Biochemist: The target is a bacterial PqqD family protein: MDPTQRYKINKEIVYREEDDGAFLFDPDSGNLKYMNPTGKETFLILKEKRDVGQAISHIHGQYPDVDQEQARKDVEIFLEQLKENGFISPQDNG

The starting nanobody, numbered sequentially along the chain, is: DVQLQASGGGSVQAGGSLRLSCVASQNIFINSAMGWYRQVPGSQRERVALISRKGINLAGSVEGRFTISRDNAKNSIYLQMNNLKPEDSAVYYCRAVRKPEYWGQGTQVTVSS

Predicted complex (target, then binder):
């Protein structure tokens, strides 16, 4: 995954915080995705218009016992799942 | 105006079963993820289960014991609660997750030892 890629949250997506994470719900497709605290943090970083590389670095900094390559794989898998289910789309860089 | 109607609460002994039902108006039912939250006095509402057209989520504490299902013809969701424990005692609230969101009236579930 391109580390300079940014993502936008698709319109109509319902975001709701829970005490143990957050949900994304798409009323058009009916897709429902639970995010644990790490997934919620990653999602919020991208919502702030930061790129994939910044999200990986932030998550690795919060969990230094996790190998950097494993942190990269985890973030990329998570973002691909969000993209496949229609919650996020690539942001056009210009 | 009651937009979500929950029913099926009651008292059972530990190990027993109960089935909760929640009926919504069609416009709420179609466009929502719906589910159940529970609350004991002095605590925040805890998520139990959610279901949408394409997704189900169960809280870890109820996996393997509770099942959530959907009946589109009746605009209803159901929570089948098996192997109930005293710690499952709470007021259970039906929720419709959408913009805006809706909550039903609570129904009491009491599980005695």
């Amino acid at each position: 995954m391109d580390p300079t890629q940014r993502y936008k949250i698709n319109k109509e997506i319902v975001y709701r915080e829970e005490d143990d994470g957050a949900f994304l719900f798409d009323p058009d497709s009916g897709n429902l995705k639970y995010m644990n605290p790490t997934g919620k943090e990653t999602f919020l970083i991208l919502k702030e218009k930061r790129d994939v590389g910044q999200a990986i670095s932030h998550i690795h900094g919060q969990y230094p016992d996790v190998d950097q390559e494993q942190a990269r794989k985890d973030v990329e898998i998570f973002l691909e799942q969000l993209k496949e289910n229609g919650f996020i789309s690539p942001q056009d860089n210009g | 105006d009651v937009q979500l109607q929950a029913s099926g609460g009651g008292s059972v002994q530990a190990g027993g079963s109960l089935r909760l039902s929640c009926v919504a108006s069609q416009n709420i039912f179609i466009n929502s993820a719906m589910g159940w939250y529970r609350q004991v006095p002095g605590s925040q509402r805890e998520r139990v289960a959610l279901i949408s057209r394409k997704g189900i989520n169960l809280a870890g504490s109820v996996e393997g014991r509770f099942t959530i299902s959907r009946d589109n013809a009746k605009n209803s969701i159901y929570l089948q609660m098996n192997n109930l424990k005293p710690e499952d005692s709470a007021v259970y609230y039906c929720r419709a997750v959408r913009k805006p969101e809706y909550w039903g009236q609570g129904t009491q579930v009491t599980v005695s030892s």

Where does it sit?

Structural biologist: On target strands carrying Val14, Arg16, Phe23, Phe25, Leu32 and Tyr34, and on the loops at Glu18 to Asp20 and Pro27 to Ser29. The binder's CDR2 meets the phenylalanines and Gly30, its CDR3 faces Arg16, and its framework reaches the acidic loop. All structures and binding effects here are computed, not measured.

Biochemist: Could serine 52 to threonine, arginine 53 to serine and lysine 54 to arginine, in CDR2, boost affinity?

Structural biologist: No, predicted binding falls sharply, and the model cannot place the variant reliably. The original residues hydrogen bond to the target's backbone at Pro27, Asp28 and Gly30. Disturbing that network may be costly, but no single mutation can be blamed.

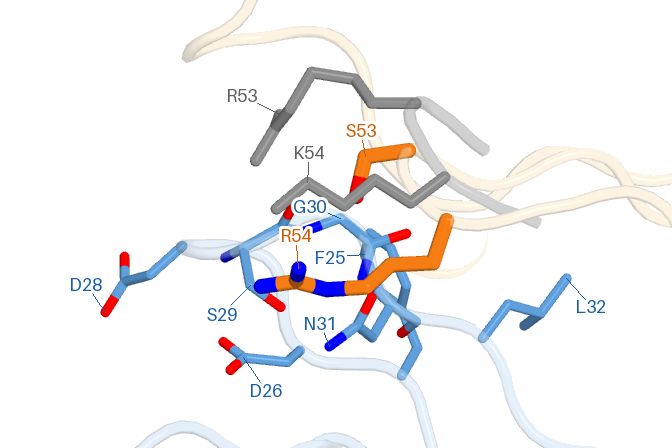
Arginine 53 to serine and lysine 54 to arginine, overlaid on the parent's pose near target Asp28 to Asn31, with old side chains gray, new ones orange and the target blue. These views use one predicted model apiece and draw its polar contacts as dashes; some don't hold up in repeat predictions, and the text doesn't count them.

Biochemist: Does lysine 99 to arginine, in CDR3, bring stronger binding?

Structural biologist: No, predicted binding matches the parent sequence, our best design so far. Lysine rests against the target's Val14, while arginine only grazes Ile13 to Tyr15, so that packing seems to matter little.

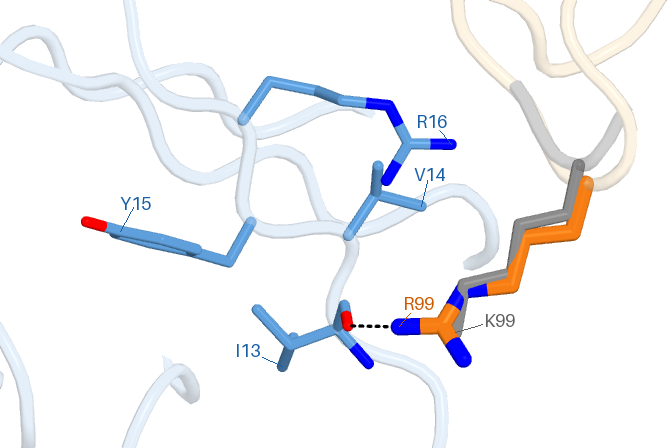
Lysine 99 to arginine beside target Ile13 to Arg16.

Biochemist: Arginine 53 to alanine, lysine 54 to tyrosine and arginine 98 to tryptophan: keep or toss?

Structural biologist: Toss; modelled binding is far worse, with no dependable pose. Alanine cannot supply the binder Arg53's side-chain hydrogen bonds, and the aromatics replace flexible residues touching the target's Gly30 and Arg16. Any of these could be responsible.

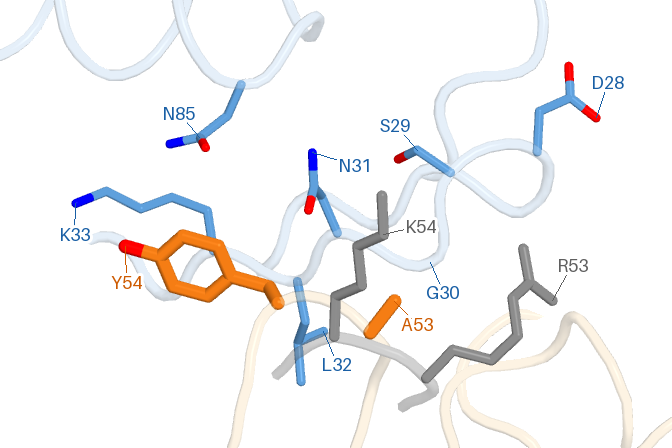
Arginine 53 to alanine and lysine 54 to tyrosine, overlaid on the parent's pose near target Asp28 to Lys33.

Biochemist: Could serine 32 to methionine, leucine 50 to tyrosine, serine 52 to methionine and arginine 53 to tyrosine improve affinity?

Structural biologist: No, a large loss is predicted, and the docking is uncertain. The binder's Leu50 lies against target Phe23 and its Ser52 against Phe25, so larger side chains may crowd an already occupied surface.

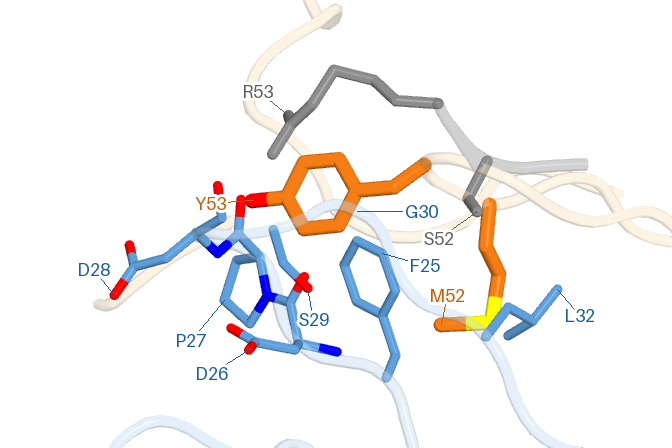
Serine 52 to methionine and arginine 53 to tyrosine, overlaid on the parent's pose near target Phe25 to Gly30.

Biochemist: Does asparagine 57 to tyrosine, in CDR2, strengthen binding?

Structural biologist: No, computed binding weakens. Asparagine touches the target's Phe23, and tyrosine touches both Phe23 and Tyr34. The extra aromatic contact looks attractive, so the contacts don't explain the loss.

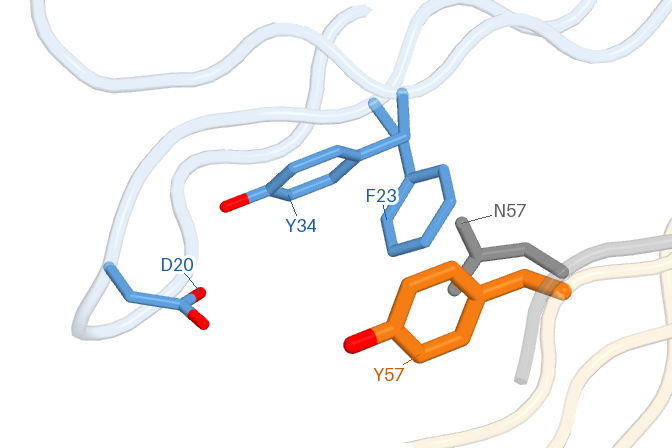
Asparagine 57 to tyrosine near target Asp20, Phe23 and Tyr34.

Biochemist: Arginine 53 to lysine, glycine 55 to serine, asparagine 57 to serine and arginine 98 to proline: worth keeping?

Structural biologist: Either way; predicted binding is about level, so the parent sequence stays. Lysine keeps the hydrogen bond to target Asp28 but not Pro27, and the binder's Ser55 adds one to the target's Leu32 backbone. Position 57 leaves Phe23, while proline trades a backbone bond with Arg16 for packing on Val14 and Phe25. Gains and losses may cancel.

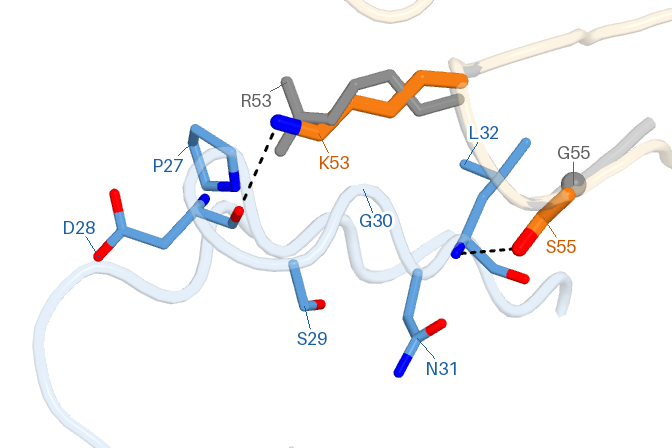
Arginine 53 to lysine and glycine 55 to serine beside target Pro27 to Leu32.

Biochemist: Could asparagine 31 to tyrosine, serine 32 to isoleucine, leucine 50 to threonine and serine 52 to glutamine raise affinity?

Structural biologist: No, binding is expected to drop steeply, and no convincing complex emerges. The two original CDR1 residues only brush the target's Phe25. Three mutations add bulk near that ring, and threonine offers Phe23 less hydrocarbon than leucine; either change could hurt.

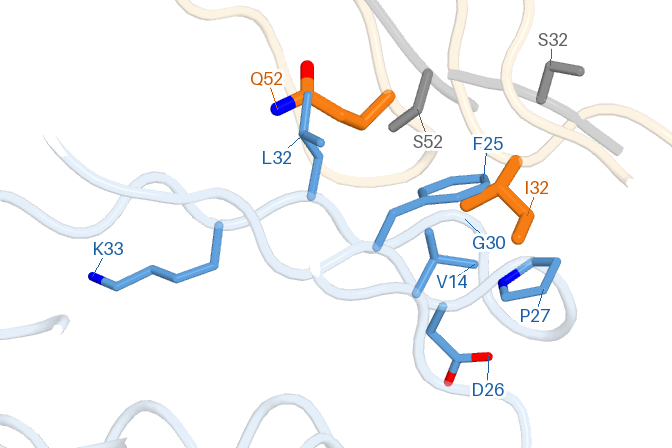
Serine 32 to isoleucine and serine 52 to glutamine, overlaid on the parent's pose near target Phe25, Pro27 and Gly30.

Biochemist: Does glutamate 101 to aspartate, in CDR3, give tighter binding?

Structural biologist: Yes, much tighter in the prediction, and this variant becomes the parent sequence. Both acids form a salt bridge with the target's Arg16. Aspartate is one methylene shorter and may hold the pair in better geometry, though the contacts alone don't account for so large a gain.

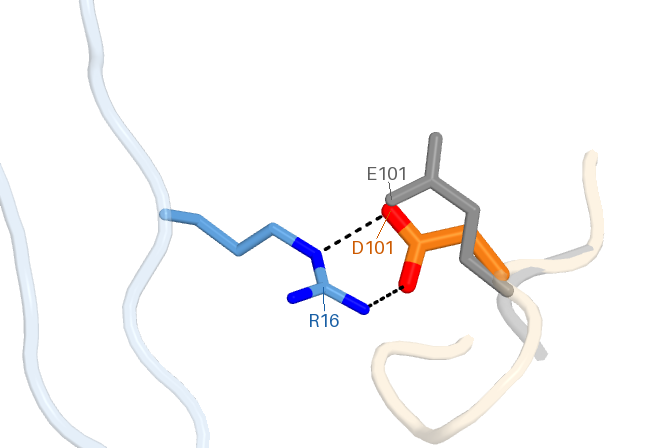
Glutamate 101 to aspartate facing target Arg16.

Biochemist: Serine 52 to threonine by itself: keep or toss?

Structural biologist: Toss; predicted binding worsens. Threonine keeps the hydrogen bond to the target's Gly30 and extends the packing from Phe25 to Gly30 and Leu32. But the binder's framework Arg47 loses its salt bridge to Asp20 and its hydrogen bond to Tyr34, which may outweigh the local gain.

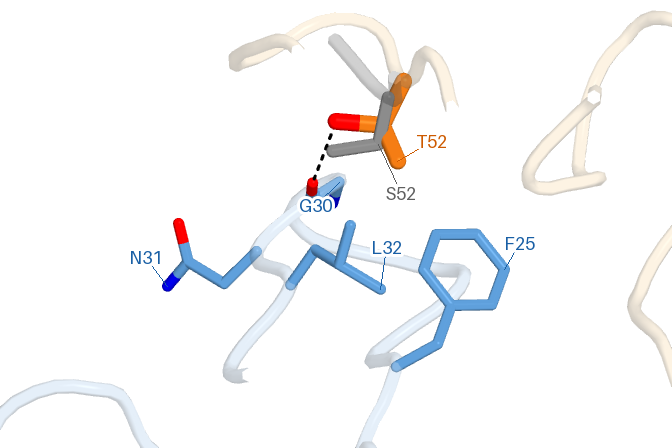
Serine 52 to threonine among target Phe25, Gly30 and Leu32.

Biochemist: Could alanine 33 to leucine, serine 52 to threonine and glycine 55 to aspartate together boost affinity?

Structural biologist: Yes, predicted binding improves, and all three join the parent sequence. In CDR1, alanine reaches only the target's Phe25, whereas leucine spans the hydrophobic patch of Phe23, Phe25 and Leu32. The binder's Thr52 packs alongside, and its Asp55 hydrogen bonds to the Leu32 backbone. Since threonine alone is unfavorable, its partners probably supply the gain or change how it fits.

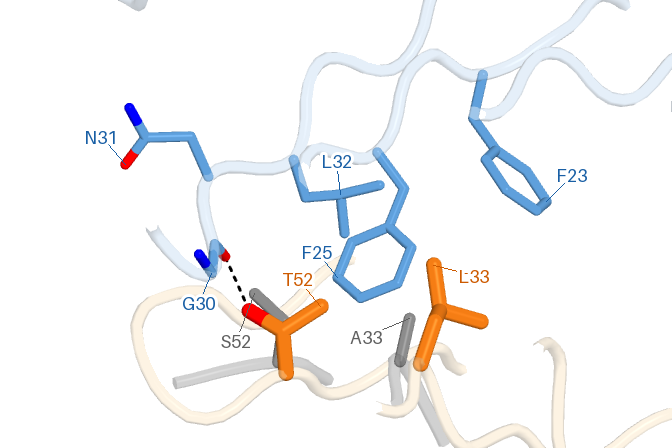
Alanine 33 to leucine and serine 52 to threonine against target Phe23, Phe25 and Leu32.

Biochemist: Do threonine 52 to leucine, arginine 53 to tyrosine, lysine 54 to leucine and arginine 98 to glutamine strengthen binding?

Structural biologist: No, modelled binding is far weaker, with no trustworthy placement. In the parent sequence, the binder's Thr52 and Lys54 hydrogen bond to target Gly30 and Asn31. Leucine side chains cannot do that, which may be part of the problem.

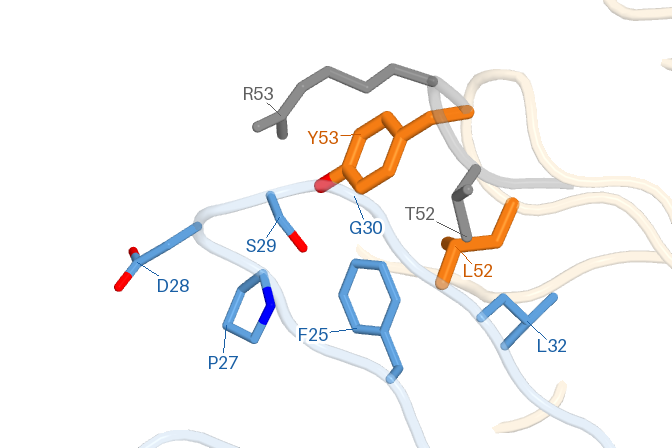
Threonine 52 to leucine and arginine 53 to tyrosine near target Phe25 and Pro27 to Gly30.

Biochemist: Isoleucine 30 to arginine, lysine 54 to arginine, leucine 58 to tyrosine and proline 100 to arginine: keep or toss?

Structural biologist: Keep; computed binding improves, giving a new parent sequence. The binder's Arg54 preserves lysine's contacts with target Gly30 and Asn31, its Arg100 skims Arg16, and positions 30 and 58 make no lasting contact. Elsewhere, binder Glu46 now packs against Asp19, Arg98 meets Pro27, and the Lys99 backbone bonds to Arg16. The benefit may be indirect, and no one mutation earns the credit.

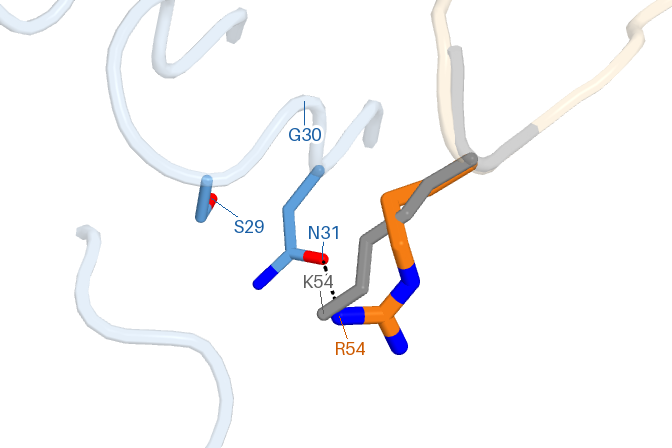
Lysine 54 to arginine beside target Ser29, Gly30 and Asn31.

Biochemist: Could asparagine 31 to glycine, leucine 33 to methionine, leucine 50 to glycine and arginine 54 to serine increase affinity?

Structural biologist: No, they are predicted to reduce it. Methionine covers the same patch as leucine, but the binder's Gly50 loses target Phe23 and hardly reaches Leu32. Its Ser54 bonds to the Ser29 backbone instead of Asn31, and its Arg47 loses the bond to Tyr34. Thinner hydrophobic packing is one plausible cause.

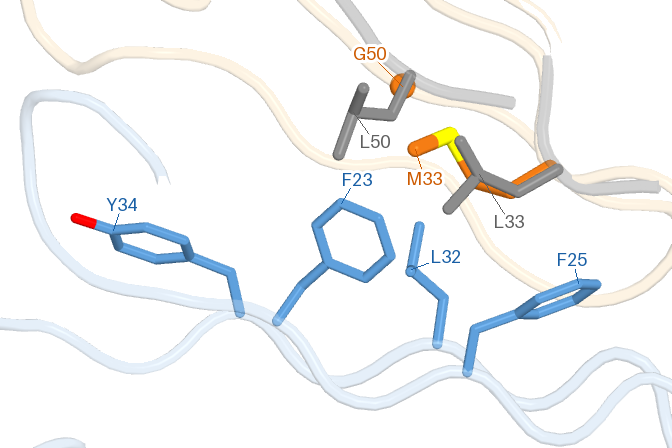
Leucine 33 to methionine and leucine 50 to glycine near target Phe23, Phe25, Leu32 and Tyr34.

Biochemist: Do arginine 53 to tyrosine, arginine 54 to serine and aspartate 55 to serine tighten binding?

Structural biologist: No, predicted binding weakens. All three still hydrogen bond to the target's backbone between Asp28 and Gly30, but the bonds to Pro27, Asn31 and Leu32 disappear. The wider spread of anchors, or the arginines' charge near Asp28, may suit this loop better.

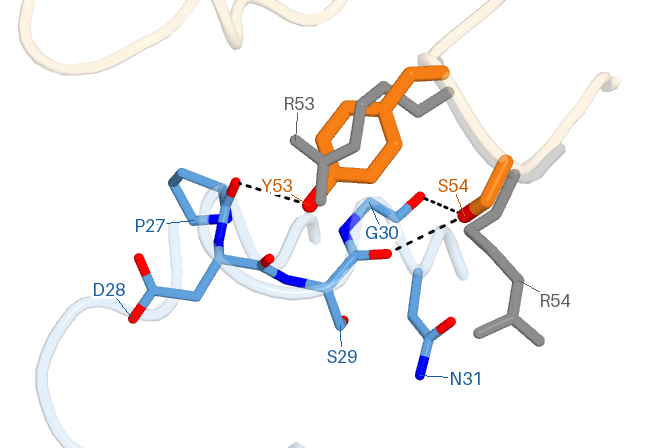
Arginine 53 to tyrosine and arginine 54 to serine along target Pro27 to Asn31.

Biochemist: Aspartate 101 to proline: keep or toss?

Structural biologist: Toss; binding is expected to worsen. Proline still touches the target's Arg16 but cannot form the salt bridge, suggesting that this position needs charge as well as contact.

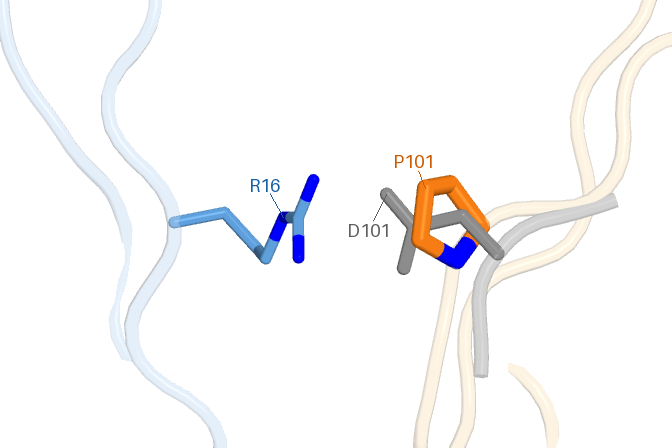
Aspartate 101 to proline next to target Arg16.

Biochemist: Could arginine 98 to leucine boost affinity?

Structural biologist: No, predicted binding stays about level, and the parent sequence stands. Both side chains lean on the target's Pro27, so the charge seems dispensable. The binder's Lys99 loses its backbone bond to Arg16 at no evident cost.

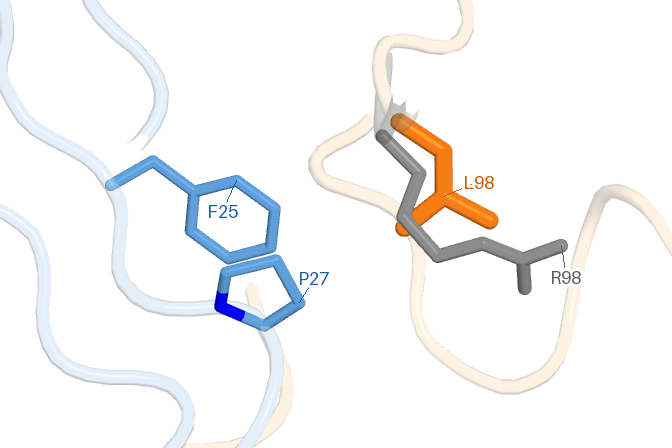
Arginine 98 to leucine near target Phe25 and Pro27.

Biochemist: Do leucine 50 to proline, threonine 52 to isoleucine, arginine 98 to aspartate and aspartate 101 to proline bring stronger binding?

Structural biologist: No, computed binding is much weaker, and the pose is unresolved. The variant gives up the acid that pairs with target Arg16 and the hydroxyl beside Gly30, while proline may distort the binder strand facing Phe23. Their separate shares are unclear.

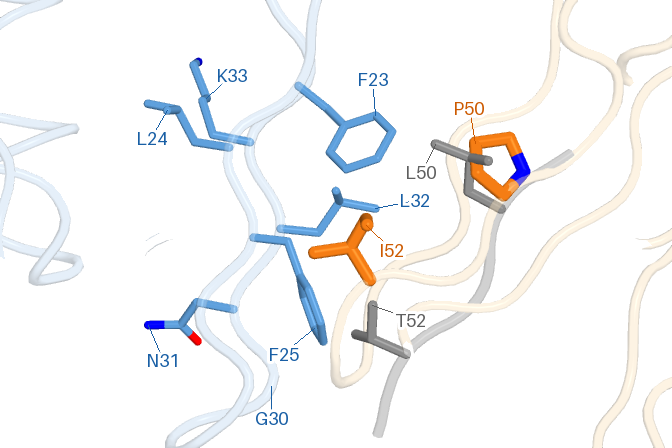
Leucine 50 to proline and threonine 52 to isoleucine, overlaid on the parent's pose near target Phe23, Phe25 and Leu32.

Biochemist: Which design comes out best?

Structural biologist: The one carrying Arg30, Leu33, Thr52, Arg54, Asp55, Tyr58, Arg100 and Asp101. It has a confidently modelled interface and is predicted to bind far better than the start: DVQLQASGGGSVQAGGSLRLSCVASQNIFRNSLMGWYRQVPGSQRERVALITRRDINYAGSVEGRFTISRDNAKNSIYLQMNNLKPEDSAVYYCRAVRKRDYWGQGTQVTVSS

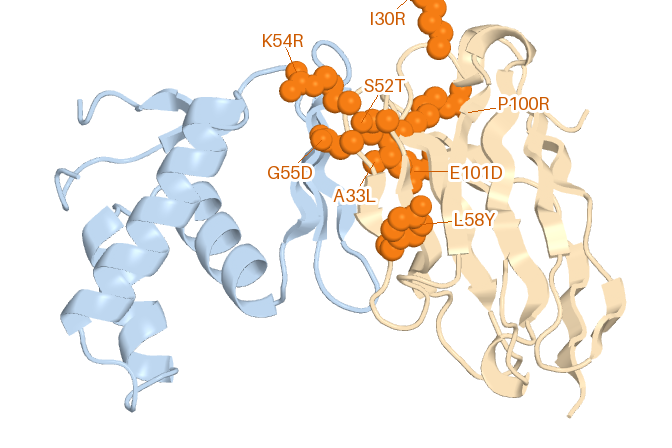
The final complex, with the target pale blue, the binder pale orange and side chains that differ from the start as orange spheres.

Biochemist: So what does this target want from a binder?

Structural biologist: The predictions favor an acid at binder position 101 facing target Arg16, preferably aspartate. They favor leucines at 33 and 50 over the target's Phe23, Phe25 and Leu32, with a small hydroxyl side chain at 52; threonine is favored only in company with Leu33 and Asp55. Along the target's Pro27 to Leu32, they favor long, basic hydrogen-bond donors at 53 and 54 and a small polar residue at 55.

The best design also retains binder Tyr37 and Arg95 against target Glu18, and Arg47 against Asp20, though none is varied here. Positions 98 and 99 tolerate some change. The predictions disfavor tyrosine at 57, proline at 101, and combinations that put bulk at 52, remove the leucine at 50 or strip the positive charge from 53.